# Fitting a minibinder to a bacterial sulfurtransferase

The binder covered a stretch of β-sheet and its adjoining loops on a bacterial rhodanese-related sulfurtransferase, a surface that mixes aromatic and aliphatic side chains with charged ones. Structures and outcomes alike were computed, with nothing measured in a laboratory.

Target sequence: MDILIWLENWFLQNCDNDWEHSYGLRIATLDNPGWSVEISLNETNLEEKEYPKTIIERSNNDWIHCFVEENTFKGYGGPNNLREILEIFKNWASIHA

Starting sequence of the 86-residue minibinder: MVRYRLNGVVVVYSDGRNERLSLEEFLRDPEVVAVFRRELGDEIVRQIERAGSSEFYSSDGSIRSRAIRAPVDEDRRVMFIVYRIQ

Predicted structure:
Amino acid sequence: MDILIWLENWFLQNCDNDWEHSYGLRIATLDNPGWSVEISLNETNLEEKEYPKTIIERSNNDWIHCFVEENTFKGYGGPNNLREILEIFKNWASIHA
Amino acid sequence: MVRYRLNGVVVVYSDGRNERLSLEEFLRDPEVVAVFRRELGDEIVRQIERAGSSEFYSSDGSIRSRAIRAPVDEDRRVMFIVYRIQ
Repeated sequence: MDILIWLENWFLQNCDNDWEHSYGLRIATLDNPGWSVEISLNETNLEEKEYPKTIIERSNNDWIHCFVEENTFKGYGGPNNLREILEIFKNWASIHA
Repeated sequence: MVRYRLNGVVVVYSDGRNERLSLEEFLRDPEVVAVFRRELGDEIVRQIERAGSSEFYSSDGSIRSRAIRAPVDEDRRVMFIVYRIQ
């Protein structure tokens, strides 16, 4: 399944006419350059799940740091790492599906 | 003056462990603070220490959102997450 379609489905799965008015996800650029991905876990099945941190440093422009803080999945990475960050989230979410 | 937030301090050890520091933990680690001072300047460190707050002001508006990654010592690297507010 395409990662963007998977993410859309995960988002819709959590929409109940209440959750999406308080929570959601954000994808933004960093001026490193890079990407910031923040996904709210509040009231999802992931809220109580432990996330073992992901740290990958391949080069100055190829790196990923993912962790969970304040009920939020937070992924940061280089300019070409957006898909990889989203796939990390998908894999973690899929373990607990 | 431009307003920023120090949104995260992550320390990565040579054995692969990592640790998210609270603001208080960050301020109590003089080697990590020294890296922050080198990257962002002494005045910003003083603002954070004095206020006990992750928000600070700078006349330098060149950063919008940045993950500043640097070595701390032989055993550690650090990542600072800095966002412009507004």

Each variant was made from, and compared with, the best design so far, called the incumbent. All mutations were in the binder.

## 1. p.Glu19Phe

Binder Glu19, in strand 2, had no persistent contact with the target. Replacing it with phenylalanine was predicted to be neutral, and the starting design remained the incumbent. The ring found no steady partner either, which probably explains the indifference, although binder Arg64 and Ser65 gained polar contacts with target Asp31.

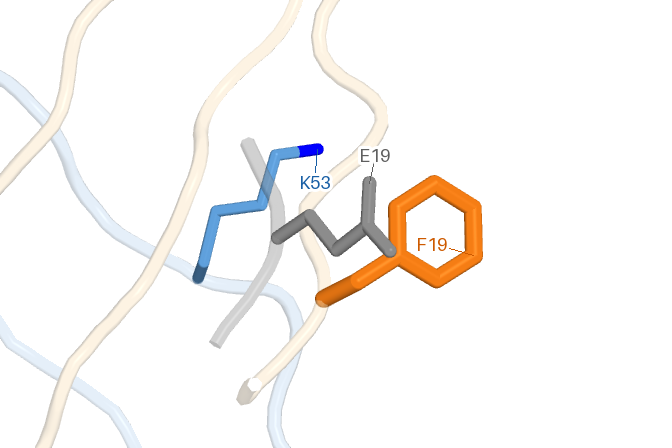
Binder p.Glu19Phe is shown with target Lys53, with the old side chain in gray, the new one in orange and the target in blue. Here and below, any dashes link polar atoms that lie close in one sampled model; the text counts only contacts that most of the models share.

## 2. p.Ala67Ser

In strand 4, binder Ala67 rested against target Trp63 and hydrogen-bonded through its backbone to target Asn32. The serine variant was predicted to bind worse and was dropped. It could not be placed reliably on the target, so its contacts are unknown. Plausibly, a hydroxyl was costly to bury where a methyl group had met the indole ring.

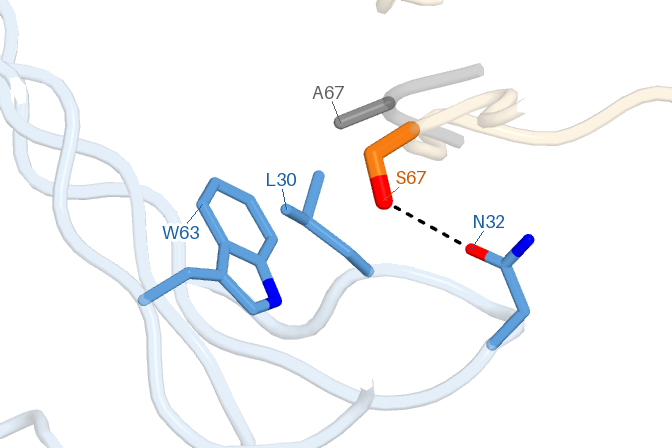
Binder p.Ala67Ser is shown with target Leu30, Asn32 and Trp63.

## 3. p.Glu19His

Binder Glu19, still without a regular partner on the target, next became histidine. Predicted binding was essentially unchanged, and the incumbent stayed. Histidine also remained out of the interface, while binder Arg20 no longer sat near target Lys74. Together with phenylalanine, this suggested that position 19 mattered little to recognition.

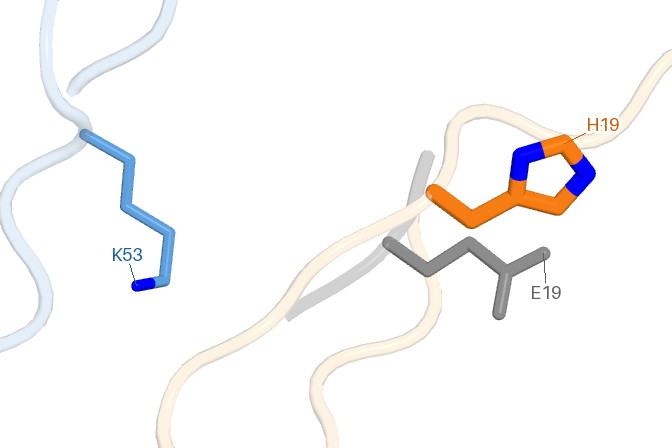
Binder p.Glu19His appears alongside target Lys53.

## 4. p.Asn7Leu + p.Arg20Leu

Binder Asn7, in strand 1, had no lasting target contact. Binder Arg20, in strand 2, leaned on target Glu69 and formed a salt bridge with it, but also lay near the positive target Lys74.

The pair was predicted to be neutral and was not kept. Leu7 touched target Lys74, and Leu20 met target Lys53, Phe67 and Glu69. New packing may have offset the lost salt bridge, though the mutations' separate effects could not be resolved.

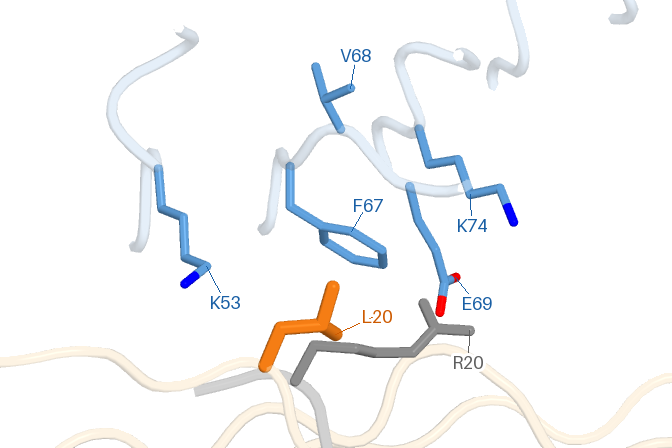
Binder p.Arg20Leu is drawn with target Lys53, Phe67, Glu69 and Lys74.

## 5. p.Val12Ser

Binder Val12, in strand 1, lay against target Ile55. Serine left predicted affinity about where it was and was not adopted. It only grazed Ile55, while new contacts elsewhere included binder Arg77 against target Glu57. The valine's packing was apparently either minor or easily compensated.

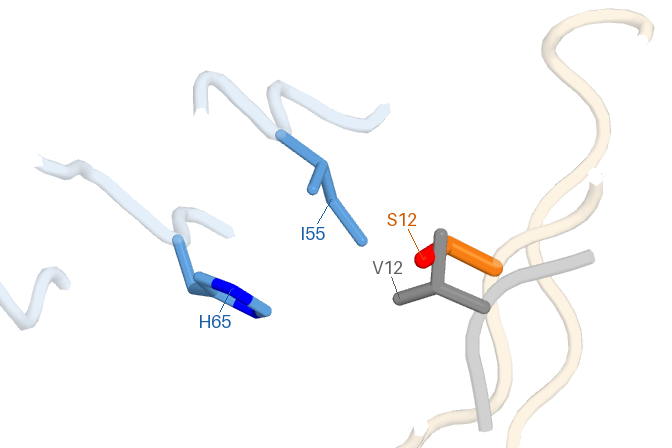
Binder p.Val12Ser is shown with target Ile55 and His65.

## 6. p.Ser65Lys + p.Met79Ser

Binder Ser65, in a loop, hydrogen-bonded backbone to backbone with target Asp31. Binder Met79, in strand 5, nestled against target His65 and Tyr76.

Predicted affinity fell with the double mutation, which was discarded. No dependable bound arrangement emerged. Serine may have offered the aromatic rings too little nonpolar surface, or lysine may have fitted poorly in the loop, but neither was tested alone.

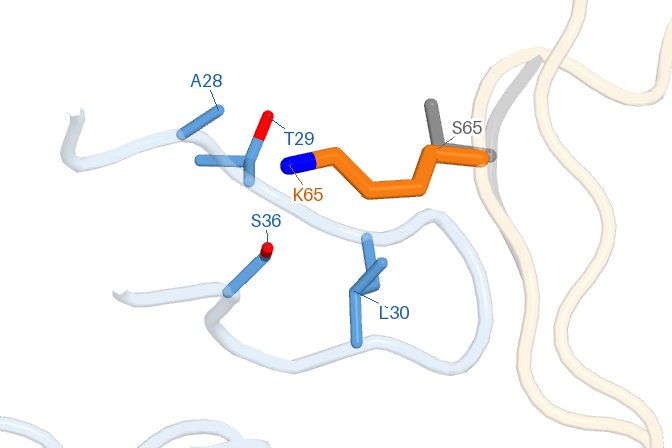
Binder p.Ser65Lys is overlaid on the earlier design's pose, with target Ala28, Thr29, Leu30 and Ser36.

## 7. p.Asn18Glu + p.Arg69Asn

In strand 2, binder Asn18 hydrogen-bonded to target Lys53 and touched both it and Ile55. In strand 4, binder Arg69 formed a salt bridge with target Glu57 and lay against target Trp63.

Together the mutations were predicted to diminish binding, so the incumbent stood. The variant's position on the target was uncertain. Removing a positive charge and adding a negative one may have been unfavorable on a surface bearing Glu57, although the blame could not be divided.

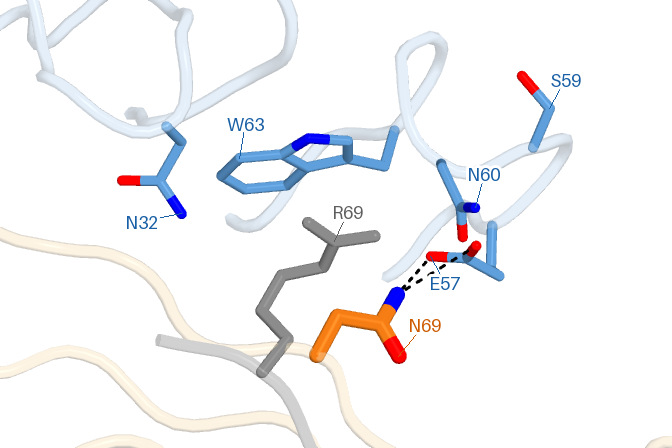
Binder p.Arg69Asn appears with target Glu57, Asn60 and Trp63.

## 8. p.Arg69Tyr

Here binder Arg69, the partner of target Glu57 and Trp63, was changed alone. Tyrosine was predicted to be deleterious and was not retained. There was no trustworthy model of the complex to inspect. Arginine can lay its long side chain along an indole while reaching a carboxylate, and an uncharged ring probably could not fill both roles.

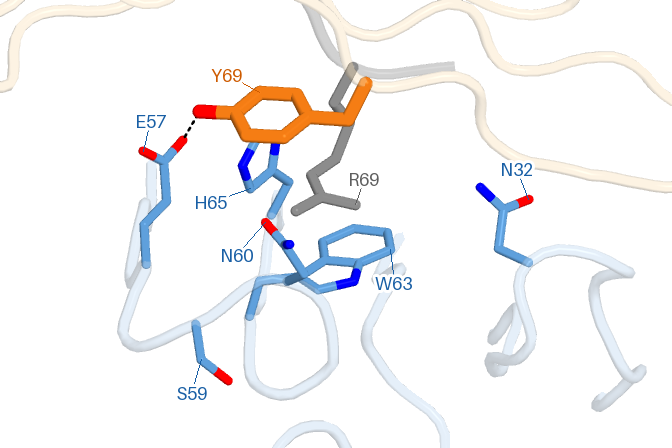
Binder p.Arg69Tyr is drawn with target Glu57, Trp63 and His65.

## 9. p.Arg20Val

Binder Arg20 still paired with target Glu69, close to the like charge of target Lys74. With valine there, the design was predicted to bind better, and it became the incumbent.

Val20 settled against target Lys53 and Phe67. Binder Asn7 gained hydrogen bonds to target Glu38 and Lys74, and binder Arg69 bonded to the backbone of target Asn60. Nonpolar packing and relief of repulsion may have helped, but leucine had offered both in variant 4 without a net gain. Valine's compact, β-branched shape may have suited the strand better, though the second mutation in that variant clouds the comparison.

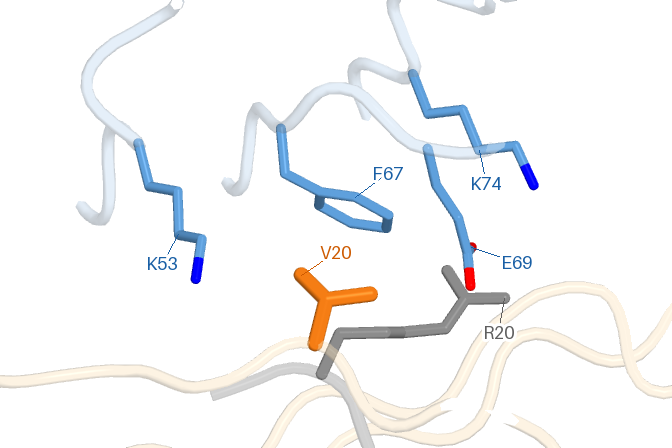
Binder p.Arg20Val is shown with target Lys53, Phe67, Glu69 and Lys74.

## 10. p.Asn7Ser + p.Tyr83Arg

In the new incumbent, binder Asn7 hydrogen-bonded to target Glu38 and, through its backbone, to target Lys74. Binder Tyr83, in strand 5, touched and hydrogen-bonded to target Ser36 and Glu38.

Predicted affinity rose sharply, and both mutations were carried forward. Ser7 kept only the backbone bond. Arg83 preserved the bond to Ser36 and the packing against Glu38, and added a salt bridge to that glutamate despite the nearby target Arg26. Elsewhere, binder Val10 reached target Ile55 and His65, while binder Val12 left Ile55. The new charge pair is an attractive explanation, but neither mutation was isolated, so the gain belonged to them jointly.

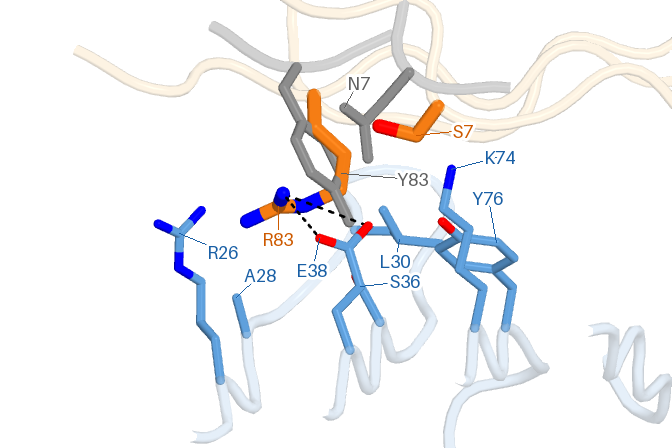
Binder p.Asn7Ser + p.Tyr83Arg is shown with target Arg26, Ser36, Glu38 and Lys74.

## 11. p.Asn18Ser

Binder Asn18 now simply rested against target Lys53 and Ile55. Shortening it to serine was predicted to be neutral, leaving the incumbent in place. Ser18 still touched Ile55 and made a backbone hydrogen bond to Lys53, suggesting that the asparagine amide was dispensable.

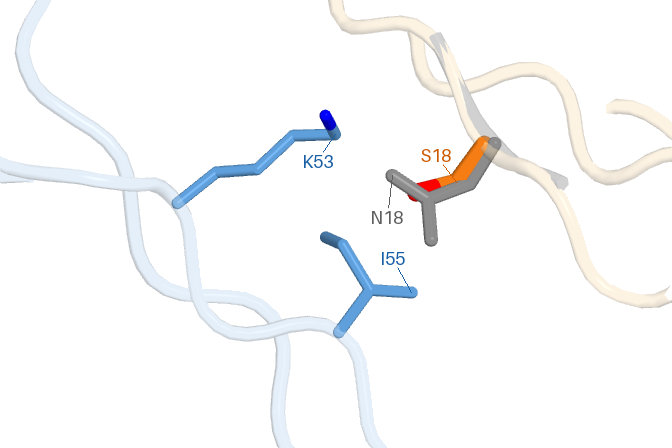
Binder p.Asn18Ser appears with target Lys53 and Ile55.

## 12. p.Ser7Tyr

Binder Ser7 held target Lys74 through a backbone hydrogen bond. With tyrosine, predicted binding was greatly reduced, and serine stayed. The complex could not be modelled with any assurance. Because a backbone bond needs no particular side chain, a reasonable guess is that the large, rigid ring crowded this part of the interface.

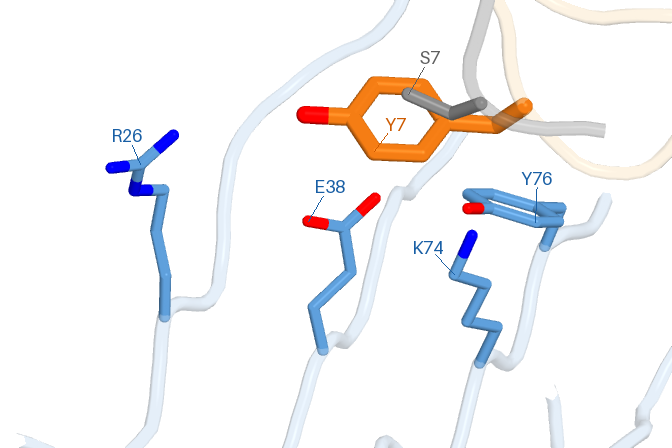
Binder p.Ser7Tyr is overlaid on the earlier design's pose, with target Arg26, Glu38, Lys74 and Tyr76.

## 13. p.Ser65Glu

Binder Ser65 retained its main-chain hydrogen bond with target Asp31. Mutating it to glutamate was predicted to diminish binding, and the variant was set aside.

Glu65 kept that bond and added a salt bridge to target Arg26, a hydrogen bond to Ser36 and packing against Leu30. However, it also approached the negative target Glu38. Binder Ser7 lost its bond to target Lys74, and binder Val10 lost target Ile55 and His65. Repulsion and these wider losses probably outweighed the local gains, which is why a mutation should be judged across the whole interface.

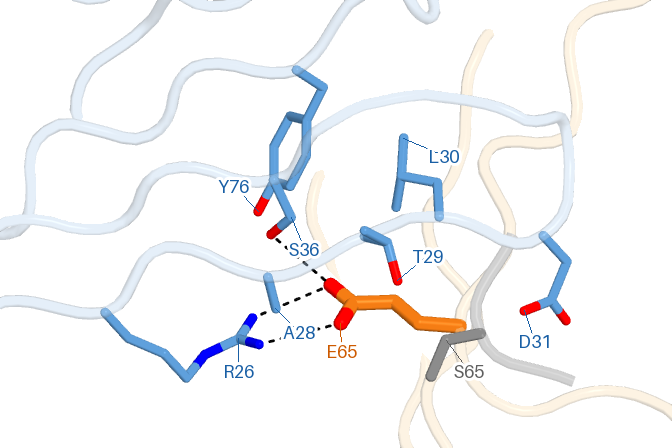
Binder p.Ser65Glu is drawn with target Arg26, Leu30, Asp31 and Ser36.

## 14. p.Arg69Leu

In this incumbent, binder Arg69 lay against target Trp63 without a steady salt bridge. The leucine variant was predicted to bind worse and was not kept. Leu69 made no consistent target contact, and binder Val10 again lost target Ile55 and His65. As tyrosine had also fared poorly, the site seemed to favor arginine's reach and charge over hydrophobic bulk.

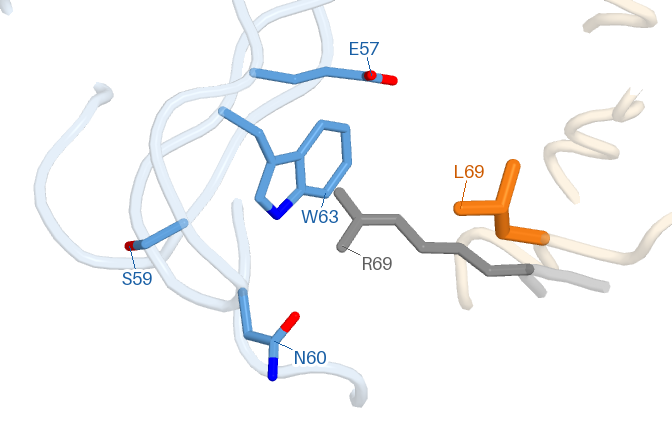
Binder p.Arg69Leu is shown with target Glu57, Ser59, Asn60 and Trp63.

## 15. p.Met79Thr

Binder Met79 by now sat against target Trp63 and His65. Threonine was predicted to boost binding greatly, and this variant became the incumbent.

Thr79 touched the same rings, and binder Asn18 regained hydrogen bonding to target Lys53. These contacts do not readily explain so large a gain. Threonine is β-branched and less flexible than methionine, so it may have steadied strand 5. Serine, tried alongside another mutation in variant 6, lacks that branch.

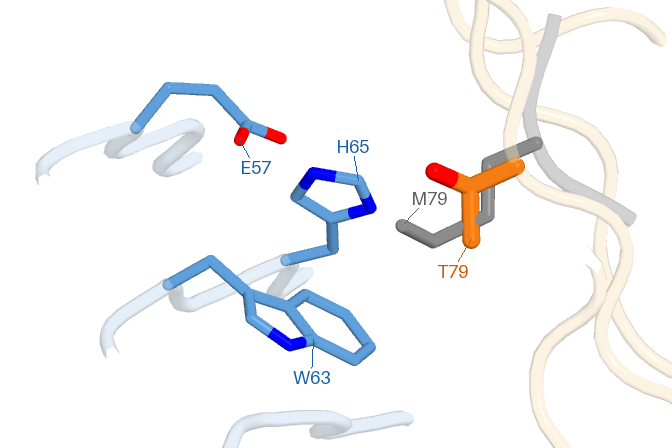
Binder p.Met79Thr appears with target Glu57, Trp63 and His65.

## 16. p.Ser7Leu

Binder Ser7, still bonded through its backbone to target Lys74, became leucine. Predicted binding was about unchanged, so the incumbent was retained. Leu7 kept the bond, while contacts elsewhere shifted around target Asp31, Glu38 and Lys53. The position evidently had room for more than serine, so tyrosine's penalty may have reflected its greater length and rigidity.

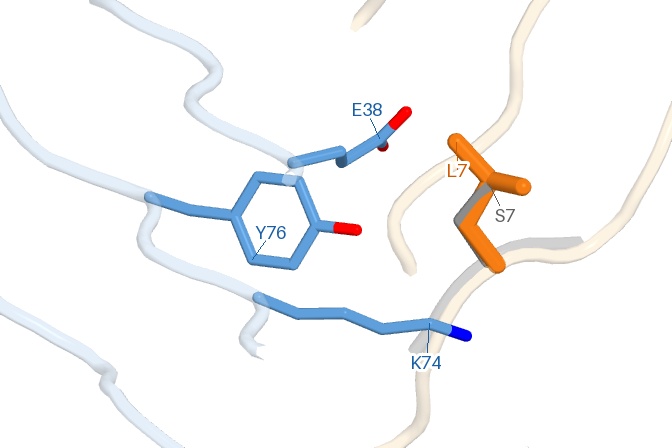
Binder p.Ser7Leu is drawn with target Glu38, Lys74 and Tyr76.

## What this target wants from a binder

The best design overall was variant 15, carrying p.Asn7Ser + p.Arg20Val + p.Met79Thr + p.Tyr83Arg. It was predicted to bind far better than the start, and its interface was modelled with confidence.

Final sequence: MVRYRLSGVVVVYSDGRNEVLSLEEFLRDPEVVAVFRRELGDEIVRQIERAGSSEFYSSDGSIRSRAIRAPVDEDRRVTFIVRRIQ

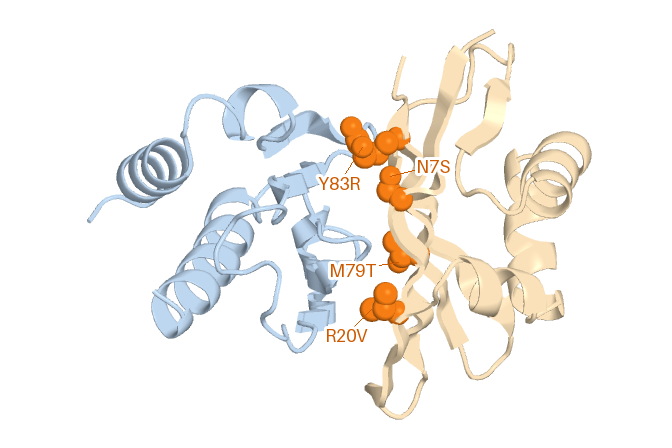
The whole final complex is shown with the target in pale blue, the binder in pale orange and the side chains that differ from the start as orange spheres.

The predictions favored compact side chains against the target's aromatic residues: binder Ala67 on Trp63, Thr79 on Trp63 and His65, Val10 and Val20 on Phe67, and Ile81 on Tyr76. Single mutations supported β-branched residues at positions 20 and 79 and alanine over serine at 67, whereas Val10 and Ile81 were never varied.

They also favored binder arginines facing target glutamates, with Arg69 at Glu57 and Arg83 at Glu38, although Arg83 was only introduced together with Ser7. Backbone hydrogen bonds from binder positions 7, 18, 65 and 67 completed the core of the modelled interface. Position 19 tolerated both replacements, 12 and 18 accepted serine, and 7 accepted leucine.

The predictions argued against tyrosine at binder position 7, glutamate at 65, serine at 67 and every tested replacement of Arg69.